# Designing an antibody Fv against 3-hydroxyacyl-CoA dehydrogenase

Target, 3-hydroxyacyl-CoA dehydrogenase from Curtobacterium (possibly a single domain): MAEQARRVGDVAGRVEPPRLTVVPPPNDVEETARALGLCVAEILTGAREVDSIARWITDEVHRHLQQRAAIASRSRQLGGRSRARALLRVGSVIVCRPADGVAEATVIVHTRSHARAVAMRLEERQGRWRATAVGVL

Starting Fv, with heavy (HC) and light (LC) chains each numbered sequentially: VH: EVKLEESGGGLVQPGGSMKLSCVASGITFSDYFMSWVRQSPEKGLEWVAEILKKAKSYATHYAASVKGRFTISRDDSKSSVYLQMNNLRPEDTGIYYCTTEKYDENYFQYWGQGTSLTVSS VL: DIVLTQSPASLAVSLGQRATISCRASESANEFETYNMNWFQQRPGQPPKLLIYATSNLASGVPARFSGSGSGTDFSLNIHPMEEDDTAMYFCQQDGLDSITFGGGTKLEIK

In silico complex, binder last:
Amino acid sequence: MAEQARRVGDVAGRVEPPRLTVVPPPNDVEETARALGLCVAEILTGAREVDSIARWITDEVHRHLQQRAAIASRSRQLGGRSRARALLRVGSVIVCRPADGVAEATVIVHTRSHARAVAMRLEERQGRWRATAVGVL
Amino acid sequence: EVKLEESGGGLVQPGGSMKLSCVASGITFSDYFMSWVRQSPEKGLEWVAEILKKAKSYATHYAASVKGRFTISRDDSKSSVYLQMNNLRPEDTGIYYCTTEKYDENYFQYWGQGTSLTVSS
Amino acid sequence: DIVLTQSPASLAVSLGQRATISCRASESANEFETYNMNWFQQRPGQPPKLLIYATSNLASGVPARFSGSGSGTDFSLNIHPMEEDDTAMYFCQQDGLDSITFGGGTKLEIK
Repeated sequence: MAEQARRVGDVAGRVEPPRLTVVPPPNDVEETARALGLCVAEILTGAREVDSIARWITDEVHRHLQQRAAIASRSRQLGGRSRARALLRVGSVIVCRPADGVAEATVIVHTRSHARAVAMRLEERQGRWRATAVGVL
Repeated sequence: EVKLEESGGGLVQPGGSMKLSCVASGITFSDYFMSWVRQSPEKGLEWVAEILKKAKSYATHYAASVKGRFTISRDDSKSSVYLQMNNLRPEDTGIYYCTTEKYDENYFQYWGQGTSLTVSS
Repeated sequence: DIVLTQSPASLAVSLGQRATISCRASESANEFETYNMNWFQQRPGQPPKLLIYATSNLASGVPARFSGSGSGTDFSLNIHPMEEDDTAMYFCQQDGLDSITFGGGTKLEIK
């Protein structure tokens, strides 16, 4: 338990250095990545519609997730599984910042039996972070 | 240069219907999400509904207070957004504004002057 | 939906002094949430005008005497020094994962 800290709570990704003057509440890219990572996992289980995060993703990501969600939905119907809400929990979040206004994040999302990695690239425009690429591993 | 012009408001009885229109100029309308926001003296500003652009499948979202009674739609060829309001209630009374969202601009940057709706017997 | 609670509902401030308007966001049902907090000014007979976006950024043409800040679910709009033209209604507004909501508004007047 103590040796593997996969929980999001005390395990932090990279933190943007503070400004030298008044520090406004940050548009915290780690919190945005964490939230979107969970949303993507929920979309693939059918618990969330893609359009619910439309303001947070590019048109390309939106189209990609719609295709992935449709495939996942068809697979569940053919397998006879219900759309029952899966119990999802965010584990570790890793964020790196290769450039100003750019972040690359990996969010580990757990079910009862396995984990999935949601990889994303986020870019900042007008003080808002949005996912410009998303992959589920 | 950007102009949003609402129309279609007026006086209507409870249970009645009304359709609002908003025509945009000075923007590439098809690139924008469009929203309706209403205002009353009692409740202030309330977001009512939005309709996304074609690339987002024209998805729609509604405030809980109007869901099932109001329908937002758009016609990109006419640079217009509409709000069909059914089963109107006195609490729907207010000034209705159309406003804009776009990915790389400030949300709710452009507003019309509003059209007045009164729901009263 | 995230409920935005503004305080005070009405505020009178002497010319040249500081006006502070608070907005508190309710907790979301989502375990992890993200949203942007914005501020609007509305003068009588006019539509709302954006003042502050993404907590602390001034919209184009807004004077530097306006500033915004926030931490967690608590957000503030500051006006210093207070000027005659600042008499208006002020609304906080959030755009987040699950909703778009406005605060109830604060009427700001010269004392």

Every structure and effect on binding below is a model's prediction, and none was measured.

## The light-chain loops and the target's proline stretch

The first trial made the substitution LC T55I in CDR-L2, where the threonine only grazed target P25. The predicted affinity exceeded that of the starting design, and this variant became the reference, the best design so far. The isoleucine packed against target P26, and LC Y35 gained a backbone hydrogen bond with that residue. A larger nonpolar side chain probably suited the proline ring.

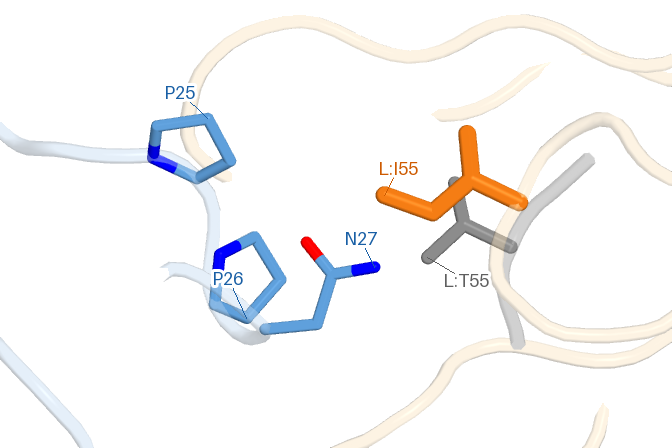
LC T55I near target P25, P26 and N27, with the old side chain gray, the new one orange and target residues blue. Only one of the repeated predictions is pictured each time, with dashes for its possible hydrogen bonds; the text follows the consensus of the predictions, so the two can differ.

Next came LC F32R+Y35K in CDR-L1. LC F32 had rested on target R34, A35, L38 and V90, while LC Y35 lay against target P26 and paired with the backbone there and at N27. Our model estimated that the pair sharply diminished binding. The arginine formed a salt bridge with target E42 but sat near the like charges of R48 and R85, and the lysine found no lasting partner. Charges were probably poor replacements for rings on these largely nonpolar surfaces.

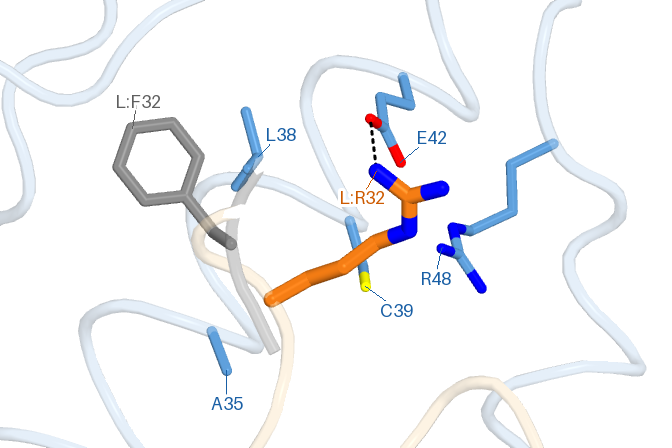
LC F32R with target A35, L38, C39, E42 and R48, the old binder laid onto the new pose.

LC Y35V then changed that tyrosine alone, at its contact with target P26 and N27. Against the target, it made for a much worse predicted binder. The valine held no steady contact, and neighboring LC T34 lost its hydrogen bonds to target P26 and T32. Although the tyrosine's hydrogen bonds used its backbone, its side chain apparently kept the loop in position.

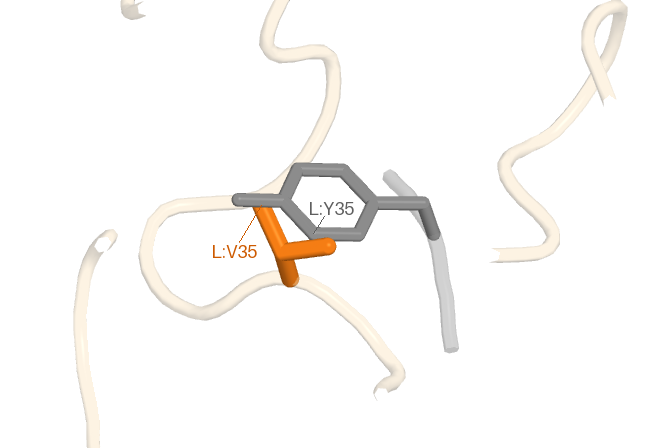
LC Y35V, the old binder laid onto the new pose, with no target residue close enough to draw.

HC N106D+LC I55T altered a CDR-H3 asparagine that brushed target Q126 and reverted the isoleucine lying on target P26. The computed affinity trailed that of the reference. The aspartate remained peripheral, the threonine made no stable contact, and HC Y107 lost its hold on target R55. Losing the proline contact would fit the first trial, though the aspartate may also have contributed.

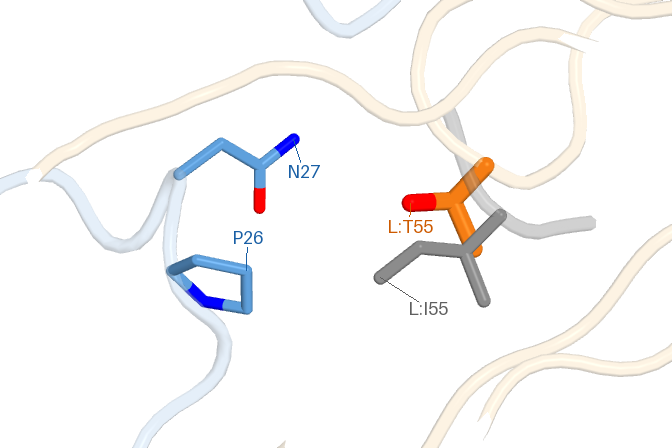
LC I55T beside target P26 and N27.

## The acidic patch at D59 and the basic hairpin

In CDR-H2, HC K53N+S57N replaced a lysine salt-bridged to target D59 and a serine at the fringe of target Q66. Our model estimated that this weakened binding. HC N53 had no regular partner, and HC N57 only skimmed target H62 and Q66. The likely cost was a charge pair given up for little in return.

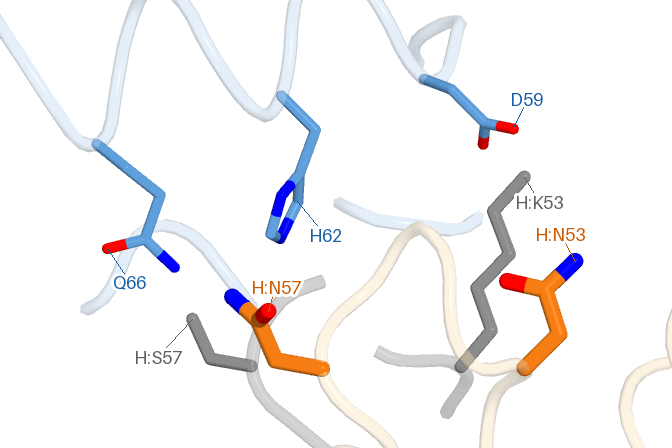
HC K53N+S57N with target D59, H62 and Q66.

HC Y103F+LC Y53E addressed the target's hairpin, where the CDR-H3 tyrosine packed on R125 and R130 and the LC framework tyrosine hydrogen-bonded to Q126. The pair made for a better predicted binder and was carried forward. The glutamate formed salt bridges with target R125 and R128, and the phenylalanine lay against both, as well as R130. LC N57 picked up target Q126, while LC I55 loosened from P26. An acid plausibly suited this arginine cluster, but neither substitution was tested alone.

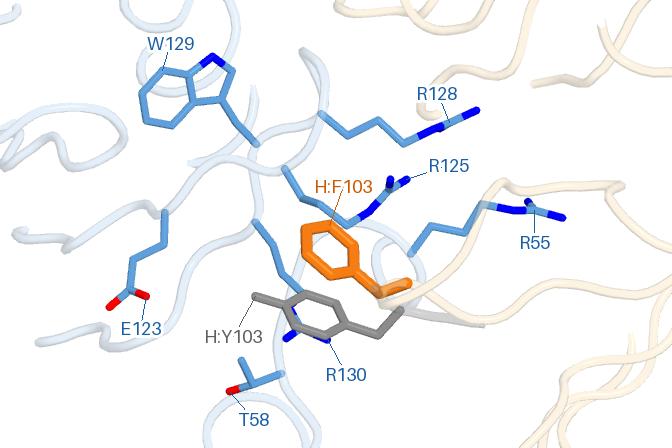
HC Y103F among target R55, E123, R125, R128, W129 and R130.

The next trial was HC K56Y+LC I55T. The lysine had hydrogen-bonded to the backbone of target A54 and I57, salt-bridged to D59 and packed on H62; the isoleucine now only skirted target P25 to N27. Predicted affinity fell far below that of the reference. The model could not place this variant reliably, so there were no contacts to explain the loss. A bulky ring may have fitted the lysine's site poorly.

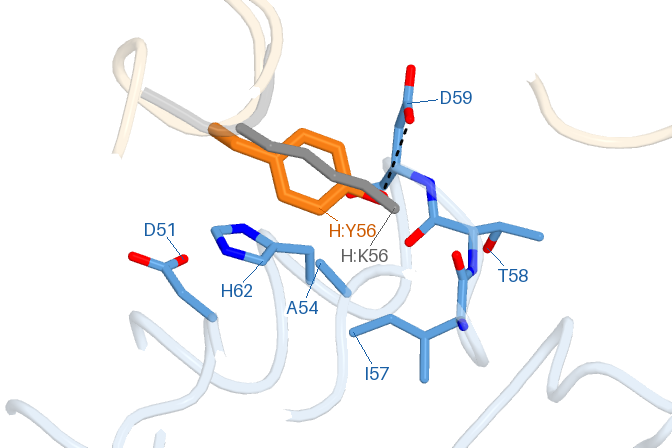
HC K56Y with target A54, I57, D59 and H62.

LC Y35H+N36Q changed the tyrosine on target P26 and an asparagine that packed on target R128. Our model estimated a large loss of binding. The histidine barely reached target D28, the glutamine moved onto target W56, and LC F32 left target R34 and V90. As with the other replacements of LC Y35, the P26 contact vanished, suggesting that even a smaller aromatic ring could not hold the loop there.

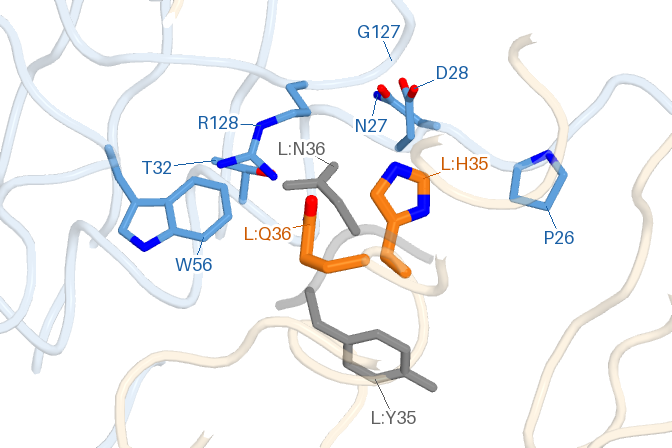
LC Y35H+N36Q with target P26, N27, D28, W56 and R128.

HC K53N+K56Q neutralized both lysines paired with target D59. This made for a far worse predicted binder, with no trustworthy pose. The earlier variant containing HC K53N had suffered less, so D59 may need at least one positive partner, although the two variants differed in other ways too.

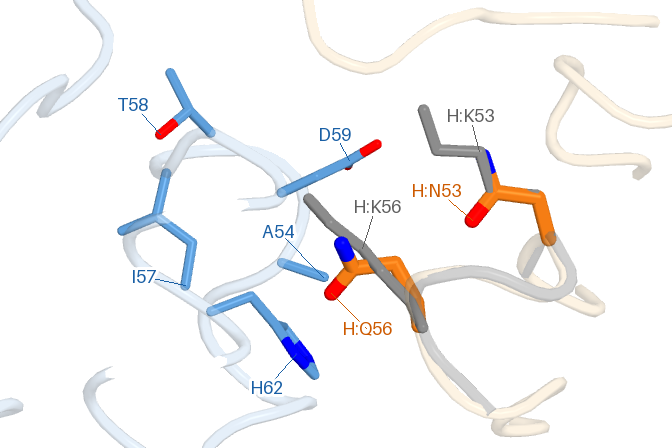
HC K53N+K56Q laid onto the earlier design's pose, near target A54, I57, D59 and H62.

## Around target R55 and its neighbors

HC E50Q+LC N57S replaced a glutamate salt-bridged to target R55 and an asparagine that hydrogen-bonded to the backbone of target Q126. The computed affinity roughly equaled that of the reference, which was retained. The serine preserved the Q126 contacts, while the glutamine hardly touched R55. New hydrogen bonds from HC H61 to target D51 and from LC N36 to target N27 may have offset the lost salt bridge.

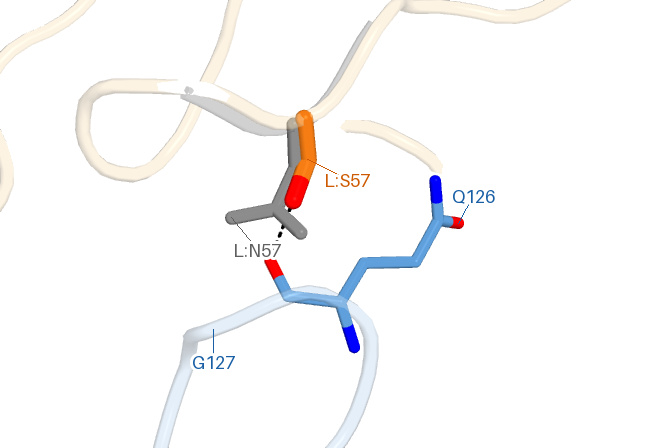
LC N57S beside target Q126 and G127.

HC Y107R changed a CDR-H3 tyrosine that packed on target R55 and R128 and hydrogen-bonded to the R55 backbone. Our model estimated that it greatly reduced binding. The new arginine still touched R55, but the hydrogen bond and the R128 contact were gone. Repulsion probably added to the damage, since a positive charge now stood where a neutral ring had lain against arginines.

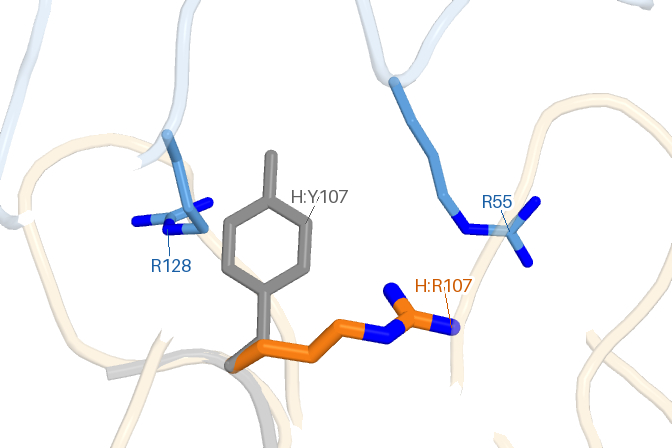
HC Y107R with target R55 and R128.

HC A55Y enlarged a CDR-H2 alanine that sat against target D59. The result was a much poorer predicted binder. Yet the tyrosine packed on target D59 and R63 and hydrogen-bonded to both, so the contacts did not explain the outcome. Its bulk may have strained the fit, a reminder that added contacts need not improve a design.

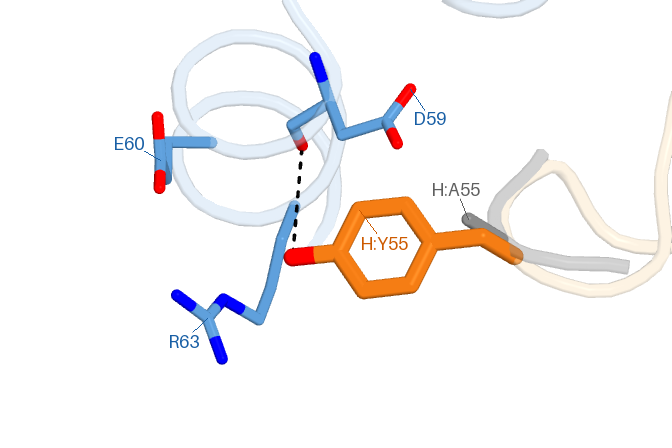
HC A55Y with target D59, E60 and R63, the old binder laid onto the new pose.

## The hairpin arginines and the adjoining helices

HC F103Y+LC E53D restored a hydroxyl to the ring lying on target R125, R128 and R130, and shortened the acid that bridged R125 and R128. The predicted affinity about matched that of the reference, which stayed in place. The tyrosine packed on R125 and R130, and the aspartate kept the salt bridge to R128. This hinted that the earlier gain owed more to the acid at LC 53 than to removing the hydroxyl.

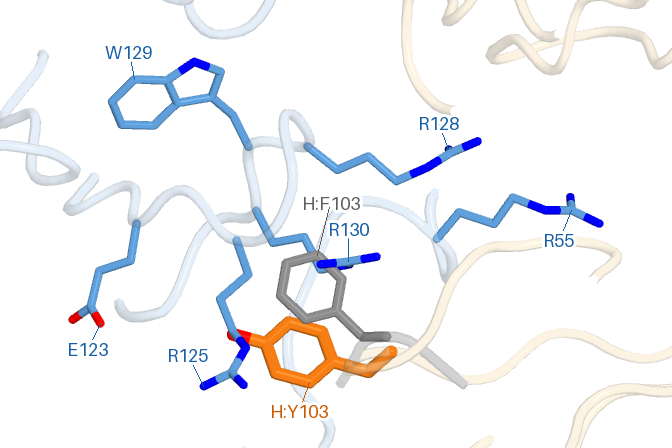
HC F103Y among target R55, E123, R125, R128, W129 and R130.

HC F103W+F108I enlarged the same ring and replaced a phenylalanine with no steady target contact. Our model estimated that binding declined. The tryptophan kept target R130 but shifted from R125 and R128 toward I57 and T58, and the isoleucine stayed out of contact. The indole may have been too large, or the isoleucine may have disturbed the support for CDR-H3.

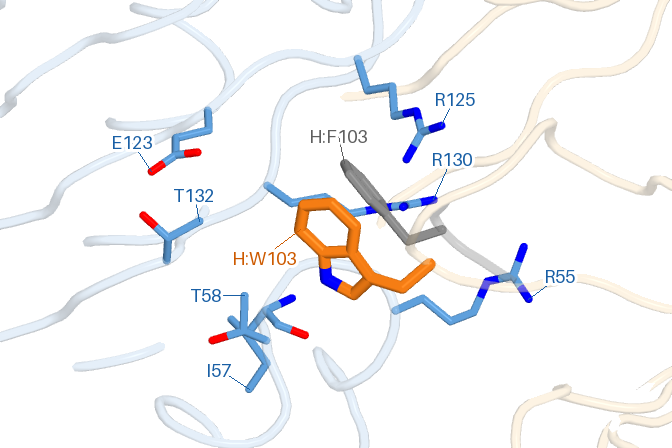
HC F103W with target R55, I57, T58, R125 and R130.

LC T34I+D95L replaced two polar residues. The threonine had hydrogen-bonded to target P26 and T32 and packed on T32, A35 and W56; the CDR-L3 aspartate had salt-bridged to target R128. The pair made for a better predicted binder and became the reference. The isoleucine covered target E31, T32, A35 and W56, the leucine lay against target R55, and HC F103 and E105 gained backbone hydrogen bonds to R128. Nonpolar packing apparently helped repay the lost polar bonds, though the credit could not be divided between the substitutions.

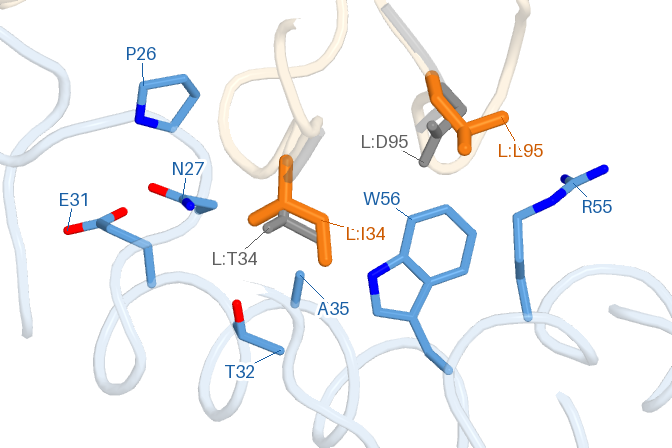
LC T34I+D95L with target P26, E31, T32, A35, R55 and W56.

HC K56P removed the lysine that engaged target A54, I57, D59 and H62. The computed affinity was about equal to that of the reference, so the lysine was kept. The proline touched only H62, and LC D98 gained a salt bridge with target R48. The lysine was therefore replaceable here, perhaps because proline stiffened the loop while HC K53 remained available to D59.

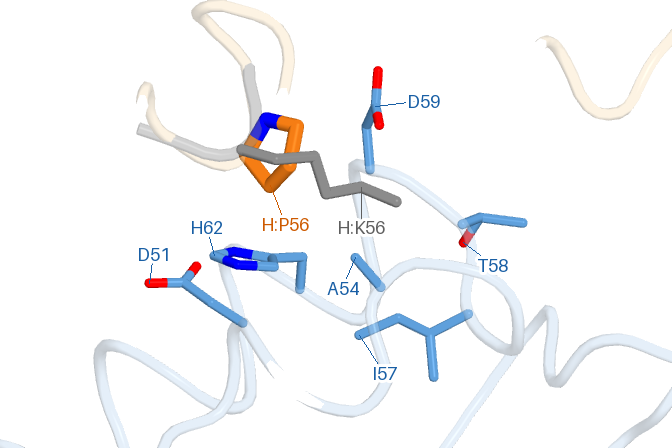
HC K56P with target A54, I57, D59 and H62.

## What the target wants from a binder

The best design carried HC Y103F and LC T34I+Y53E+T55I+D95L. It had a confidently modelled interface and was predicted to bind far better than the starting Fv.

Its sequence: VH: EVKLEESGGGLVQPGGSMKLSCVASGITFSDYFMSWVRQSPEKGLEWVAEILKKAKSYATHYAASVKGRFTISRDDSKSSVYLQMNNLRPEDTGIYYCTTEKFDENYFQYWGQGTSLTVSS VL: DIVLTQSPASLAVSLGQRATISCRASESANEFEIYNMNWFQQRPGQPPKLLIEAISNLASGVPARFSGSGSGTDFSLNIHPMEEDDTAMYFCQQLGLDSITFGGGTKLEIK

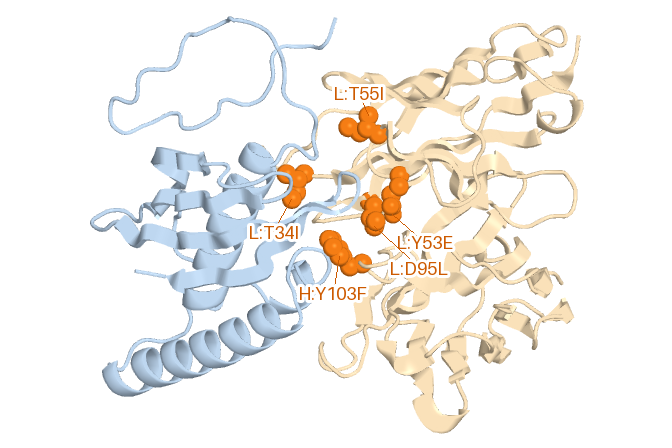
The whole final complex, with the target pale blue, the binder pale orange and side chains that differ from the start as orange spheres.

The predictions favor meeting target R55, R125, R128 and R130 with rings and well-placed acids: tyrosine at HC 107, phenylalanine or tyrosine at HC 103, and glutamate or aspartate at LC 53. Along the target's proline stretch and the adjoining helices, they favor tyrosine at LC 35 and nonpolar residues, with phenylalanine at LC 32, isoleucine at LC 34 and 55, and leucine at LC 95. Near target D59, they favor lysine at HC 53, a small residue at HC 55, and lysine or proline at HC 56. Several of these preferences rest on paired substitutions.

The predictions argue against replacing LC Y35, placing positive charge beside the target's arginines, neutralizing both lysines at target D59, or adding bulky rings at HC 55 and possibly HC 56.